# Editing a minibinder against a STAS/SEC14 domain-containing protein

The target is a STAS/SEC14 domain-containing protein from an Anaerolineae bacterium.

Target sequence, possibly one domain of the protein: MSYQITKHLEDRYIVVEHGEDYDVQTEVQNVIGDTIAIFNSVEKPIFVILDFSKAKLNFQDVLVGGNAAARGEDSPFSHPKVRQTLFVTNNRALKMSADGFKNEVFGGHDIPVFDSVDQALAYIRSKRWASA

Starting binder, 65 residues: MNLTPEERAEYKKGLRALIAFLRVQLEVFQKGLADGDPSFSPEEFSSFIALIERMIADAERKLNQ

Modelled complex:
């Protein structure tokens, strides 16, 4: 499996781990489809941790994945069941590209970037998860 | 080219969305270069910008076909 989704729905988050063998060109639509199915199954909004710390993405991969994720009514970034999307990565191009999602053309999403899942979890806890 | 009218419309809609996304990314990386952001060398920024510009030009060409 080149990616794995771990559900922590009692705590209102999921982790999407992208592995070393993850190929954005052939797999991004599968990841999007799997996450959208989870979003449609939950009653309350959840945080989404997109963990790219193990993935090997070149710049074109970052652009392809970013475009795929930004498009469409069911985008993981703008889905009503998504409280906030968080990136975990050391990829400098992905970090810089993430600023583009703040543009209102793509919904103005603030996507915080962390070095580790533990840091992303600390952020989630600081937001006092009490939504409906 | 064997696209139905509906498939052709959806294809062009996708190209327009791609161009819009790439233009936002172009602005981000152009600002990084202009600001001297230490994430990349000027040569690396220029290479990224050139790739984005080529992808926009290719998408625009396809849109006008």

The target's site is mostly helical, spanning Phe59 to Ala70 and Arg92 to Phe101, with Arg71, Asn103, Val105 and Phe106 in loops. The binder meets it with two helices and their connecting loop.

All structures and binding outcomes here are computed rather than measured. Each step edits the baseline, the best design so far, and is compared with it.

## Step 1: alanine in place of Ser39

What is the binding consequence of this edit?

Result: Binding is predicted to be essentially unaltered, and the baseline stays. This loop residue hydrogen-bonds to target Arg92 through its backbone, which alanine does too.

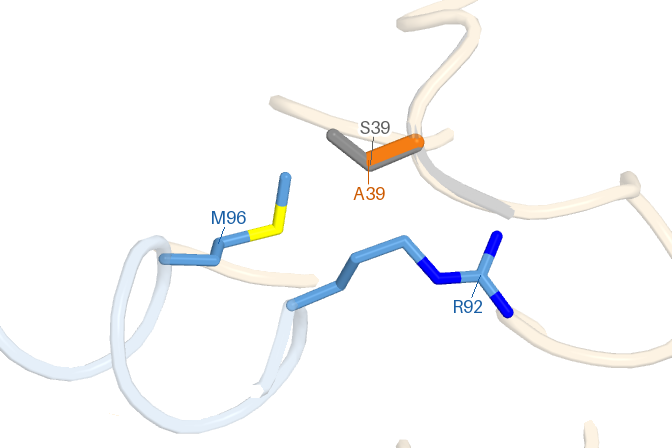
Alanine (orange) in place of Ser39 (gray), with target Arg92 and Met96 (blue). These views use one predicted model apiece and draw its polar contacts as dashes; only those that persist from model to model count as bonds in the text.

## Step 2: phenylalanine in place of Leu18, isoleucine in place of Ala20, glycine in place of Val28

If you try these edits, what outcome do you anticipate?

Result: A predicted decline. On helix 1, position 18 still meets target Asn67 and position 20 remains peripheral. Glycine, lacking a side chain, only grazes target Met96, against which valine packs, and binder Phe29 loses target Ser97. Lost packing may be responsible, but no edit is tested alone.

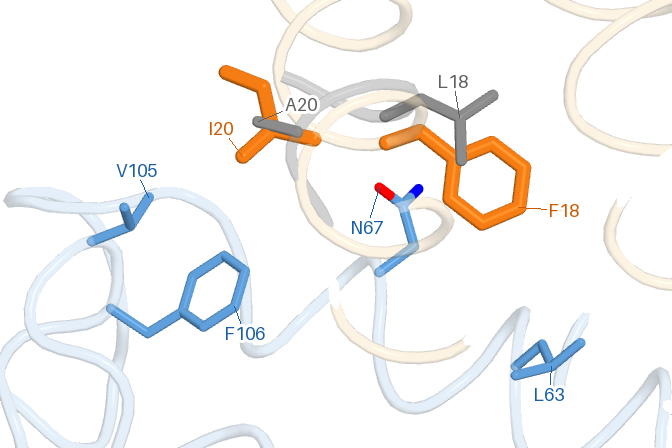
Phenylalanine in place of Leu18 and isoleucine in place of Ala20, with target Leu63, Asn67, Val105 and Phe106.

## Step 3: leucine in place of Phe21

Should we expect this edit to improve the binder?

Result: No, expect a decline. From helix 1, Phe21 rests against target Leu63, Gly66, Asn67, Phe101 and Phe106. Leucine loses Leu63, perhaps leaving the patch underfilled without a polar bond to compensate.

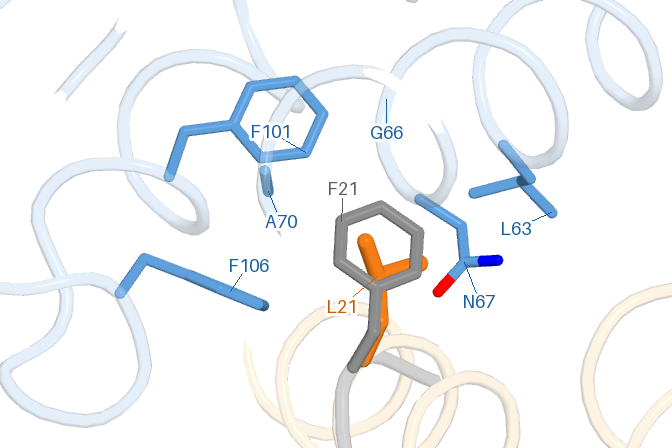
Leucine in place of Phe21, with target Leu63, Gly66, Asn67, Phe101 and Phe106.

## Step 4: tyrosine in place of Val24

How does this edit affect binding?

Result: Predicted binding is greatly reduced. On helix 1, valine lies against target Gly100, Asn103 and Phe106. Tyrosine trades Gly100 for Val105, suggesting that its ring cannot fit so close to the target's backbone.

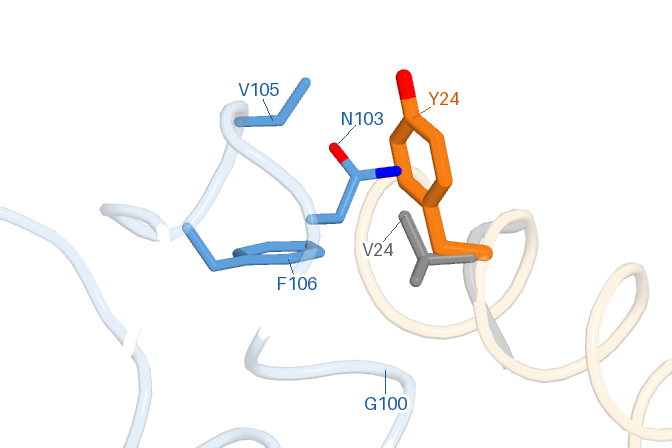
Tyrosine in place of Val24, with target Gly100, Asn103, Val105 and Phe106.

## Step 5: threonine in place of Phe21

What outcome do you anticipate here?

Result: Essentially no predicted change, so Phe21 stays. Threonine gives up target Leu63, Gly66 and Phe101 but keeps Asn67 and Phe106. Its new hydrogen bond to Asn67, which leucine's side chain cannot make, may offset the lost packing.

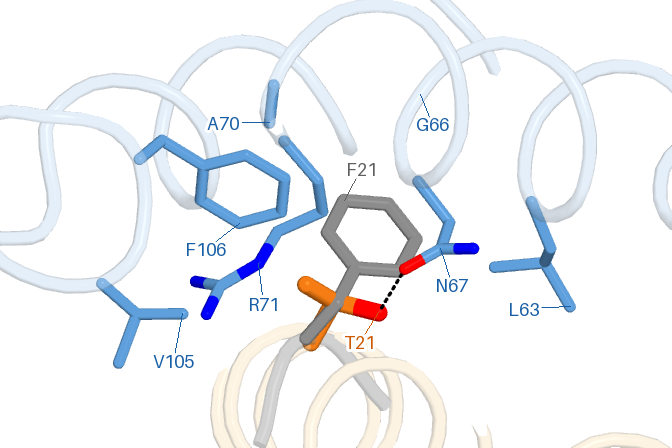
Threonine in place of Phe21, with target Leu63, Gly66, Asn67 and Phe106.

## Step 6: lysine in place of Leu18

If we introduce this edit, should the binder improve?

Result: Yes, improvement is expected, and Lys18 joins the baseline. Both side chains reach from helix 1 to target Asn67, so the contacts do not explain the gain. Lysine may better suit this polar neighbour.

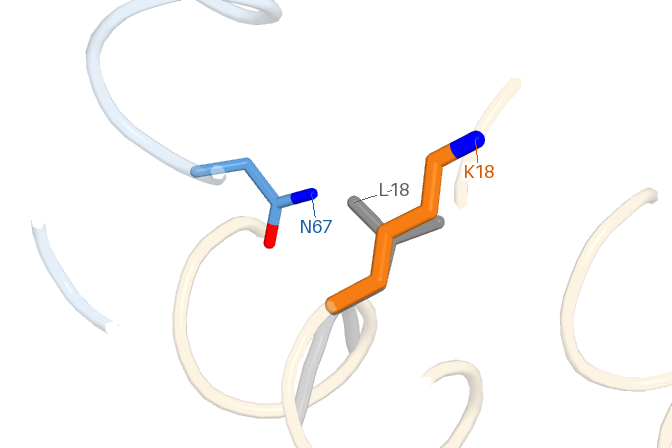
Lysine in place of Leu18, with target Asn67.

## Step 7: methionine in place of Phe48

What does this edit mean for binding?

Result: Enhanced binding is predicted, and Met48 is carried forward. This helix 2 position touches target Phe59 before and after. Flexible methionine may settle against that ring more comfortably, though the contact partner is unchanged.

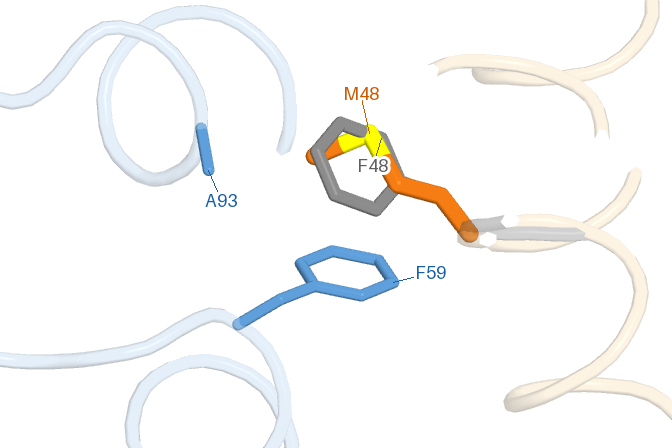
Methionine in place of Phe48, with target Phe59 and Ala93.

## Step 8: tyrosine in place of Leu22, tryptophan in place of Gln25, lysine in place of Phe29

What do you anticipate from this combination?

Result: A large predicted decline. In the baseline's helix 1, Leu22 touches target Leu63, Gln25 hydrogen-bonds to target Ser97, and Phe29 covers target Phe59, Met96 and Ser97. The variant cannot be placed reliably, so its contacts are unknown. Added bulk and charge plausibly disrupt this largely nonpolar region.

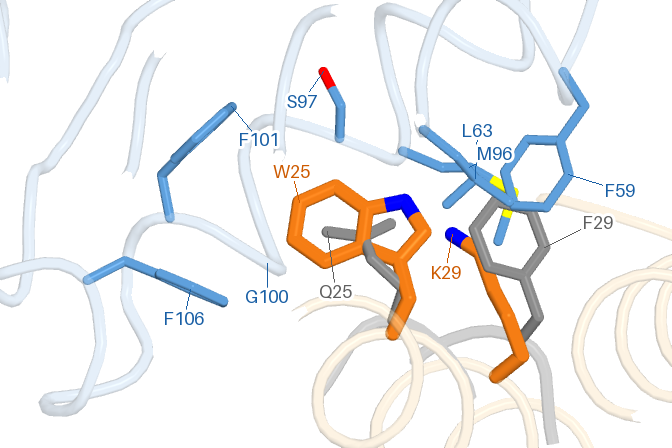
Tryptophan in place of Gln25 and lysine in place of Phe29, with target Phe59, Leu63, Met96 and Ser97.

## Step 9: arginine in place of Gly32

Should we expect a better binder?

Result: No, expect no meaningful change, and the baseline stays. Glycine on helix 1 has no steady partner, whereas arginine touches target Met96 and forms a salt bridge with Asp99. Binder Asp37 loses its own Met96 contact, possibly cancelling the gain.

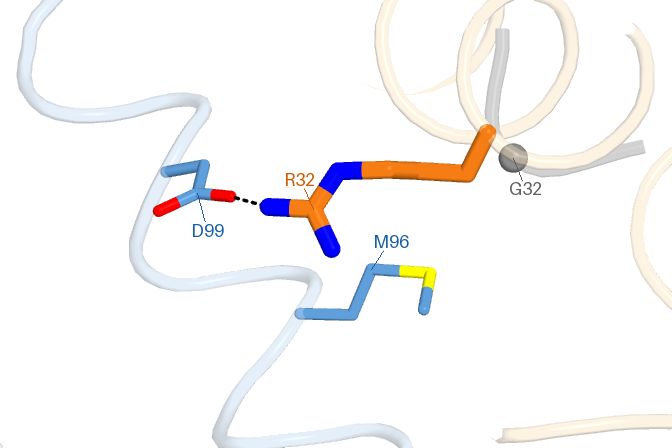
Arginine in place of Gly32, with target Met96 and Asp99.

## Step 10: proline in place of Ala20, asparagine in place of Gln25, glutamate in place of Asp37

What is the binding consequence of these edits?

Result: Predicted binding falls sharply. The shorter Asn25 keeps a hydrogen bond to target Ser97 but loses the one to its backbone. Pro20 only brushes target Val105 and may distort helix 1, while Glu37 retains target Met96. Target Arg71 exchanges a backbone hydrogen bond with binder Gly14 for a salt bridge with binder Glu10. The individual effects cannot be separated.

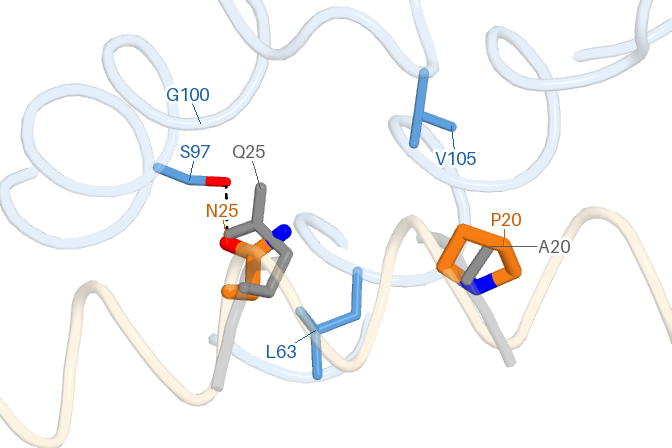
Asparagine in place of Gln25 and proline in place of Ala20, with target Leu63, Ser97, Gly100 and Val105.

## Step 11: leucine in place of Met48

If you try this edit, what do you anticipate?

Result: A predicted decline. Leucine still meets target Phe59, and binder Glu44 even gains a salt bridge to target Arg92, so the contacts offer no explanation. A branched side chain may fit less well.

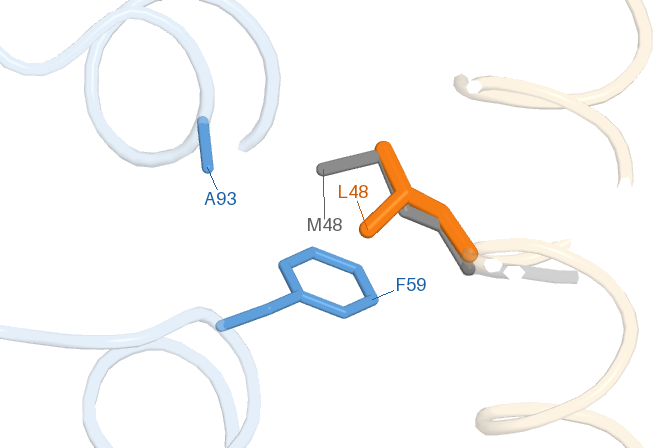
Leucine in place of Met48, with target Phe59 and Ala93.

## Step 12: aspartate in place of Gly14, valine in place of Ala20, tyrosine in place of Phe21

Should these edits improve the binder?

Result: Yes, improvement is expected, and all three enter the baseline. On helix 1, Asp14 keeps the backbone hydrogen bond to positively charged target Arg71, adding packing and a salt bridge. Val20 settles against target Val105, which alanine only grazes, and Tyr21 keeps phenylalanine's partners. No single edit can take the credit.

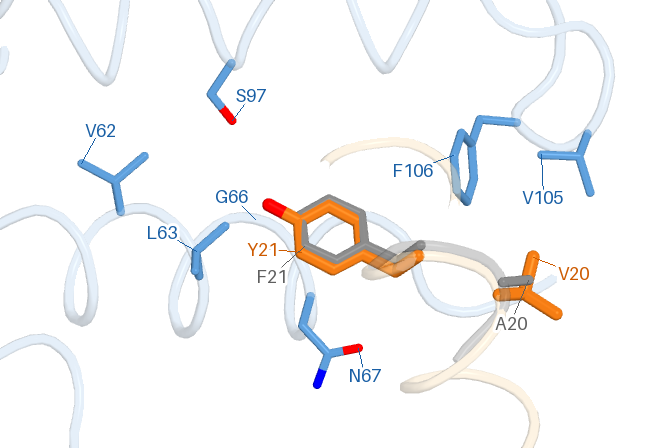
Tyrosine in place of Phe21 and valine in place of Ala20, with target Leu63, Asn67, Val105 and Phe106.

## Step 13: methionine in place of Gln25, methionine in place of Phe40, tyrosine in place of Met48

How does this combination affect binding?

Result: Reduced binding is predicted. Met25 gains target Gly100 but forfeits the hydrogen bonds to Ser97. In the binder's loop, Met40 loses target Met96, while Tyr48 loses target Ala93, which Met48 now reaches. Any of these losses could contribute.

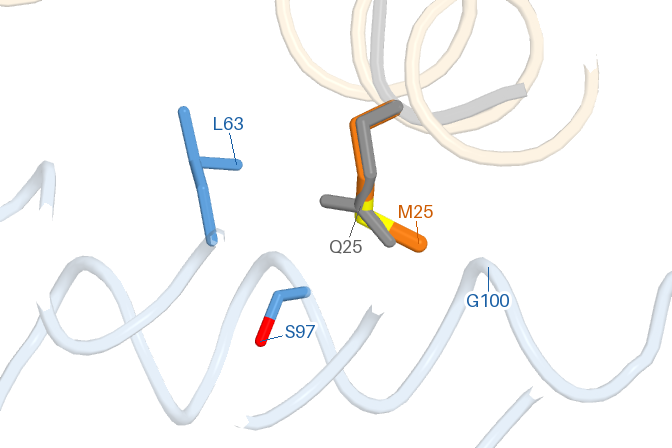
Methionine in place of Gln25, with target Leu63, Ser97 and Gly100.

## Step 14: glutamine in place of Asp14, leucine in place of Tyr21, tyrosine in place of Met55

What outcome do you anticipate for binding?

Result: A steep predicted decline. Neutral Gln14 loses the salt bridge and hydrogen bond to target Arg71, and Leu21 loses target Leu63 and Gly66. On helix 2, Tyr55 keeps target Leu63. The losses plausibly add up, though their shares are unknown.

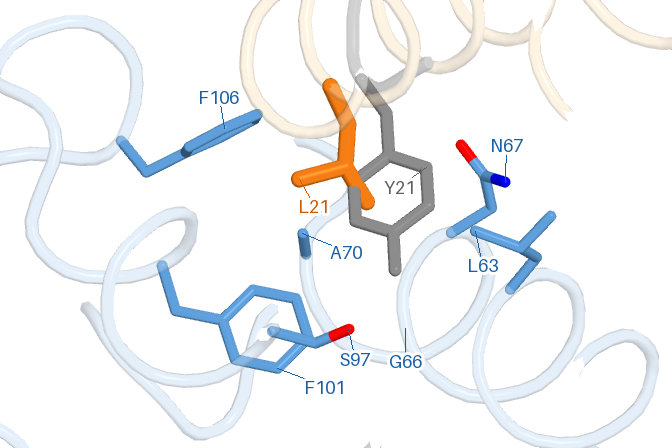
Leucine in place of Tyr21, with target Leu63, Gly66, Asn67, Phe101 and Phe106.

## Step 15: methionine in place of Tyr21

If we introduce this edit, should we expect improvement?

Result: No, expect a decline. Methionine gains target Ala70 but loses Leu63 and Phe101. Like leucine, it seems to sacrifice the ring's coverage without supplying threonine's hydrogen bond.

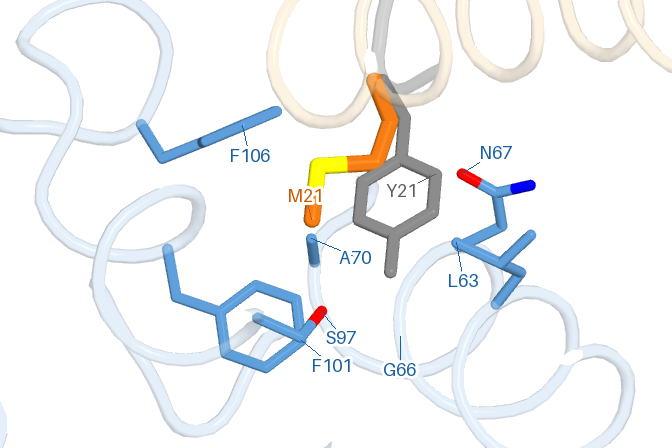
Methionine in place of Tyr21, with target Leu63, Asn67, Ala70, Phe101 and Phe106.

## Step 16: serine in place of Met48

What is the consequence for binding?

Result: Predicted binding is reduced. Serine keeps target Phe59 but loses Ala93, and binder Phe29 loses target Ser97. A small polar side chain probably covers this nonpolar patch poorly.

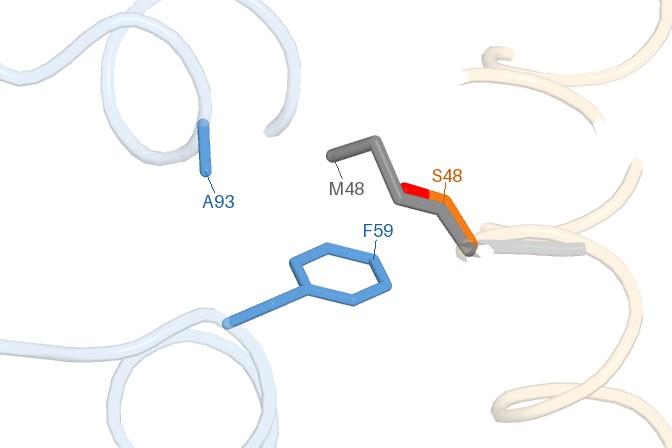
Serine in place of Met48, with target Phe59 and Ala93.

## What this target wants from a binder

The best design comes from step 12. It carries Asp14, Lys18, Val20, Tyr21 and Met48, and is predicted to bind far better than the starting binder.

Final sequence: MNLTPEERAEYKKDLRAKIVYLRVQLEVFQKGLADGDPSFSPEEFSSMIALIERMIADAERKLNQ

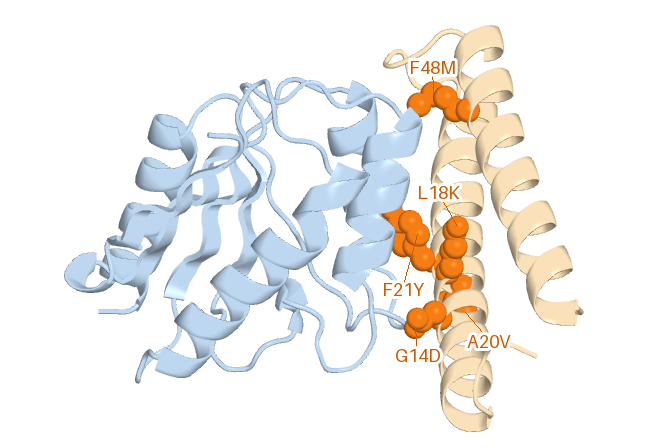
The final complex, with the target pale blue, the binder pale orange and side chains that differ from the start as orange spheres.

On binder helix 1, the predictions favor an aromatic ring at 21 spanning target Leu63, Phe101 and Phe106, although hydrogen-bonding threonine roughly matches phenylalanine. They favor compact valine at 24 against target Gly100, and lysine at 18 beside target Asn67. On helix 2, flexible methionine at 48 fares best against target Phe59.

Combined edits give less direct support for aspartate at 14 facing target Arg71, valine at 20 against target Val105, and glutamine at 25 hydrogen-bonding to target Ser97. The same holds for the binder's nonpolar Val28, Phe29 and Phe40 around target Met96.

The predictions disfavor leucine or methionine at 21, bulky tyrosine at 24, and leucine or serine at 48. More tentatively, they argue against introducing proline at 20 or glycine at 28, or giving up Gln25's hydrogen bonds.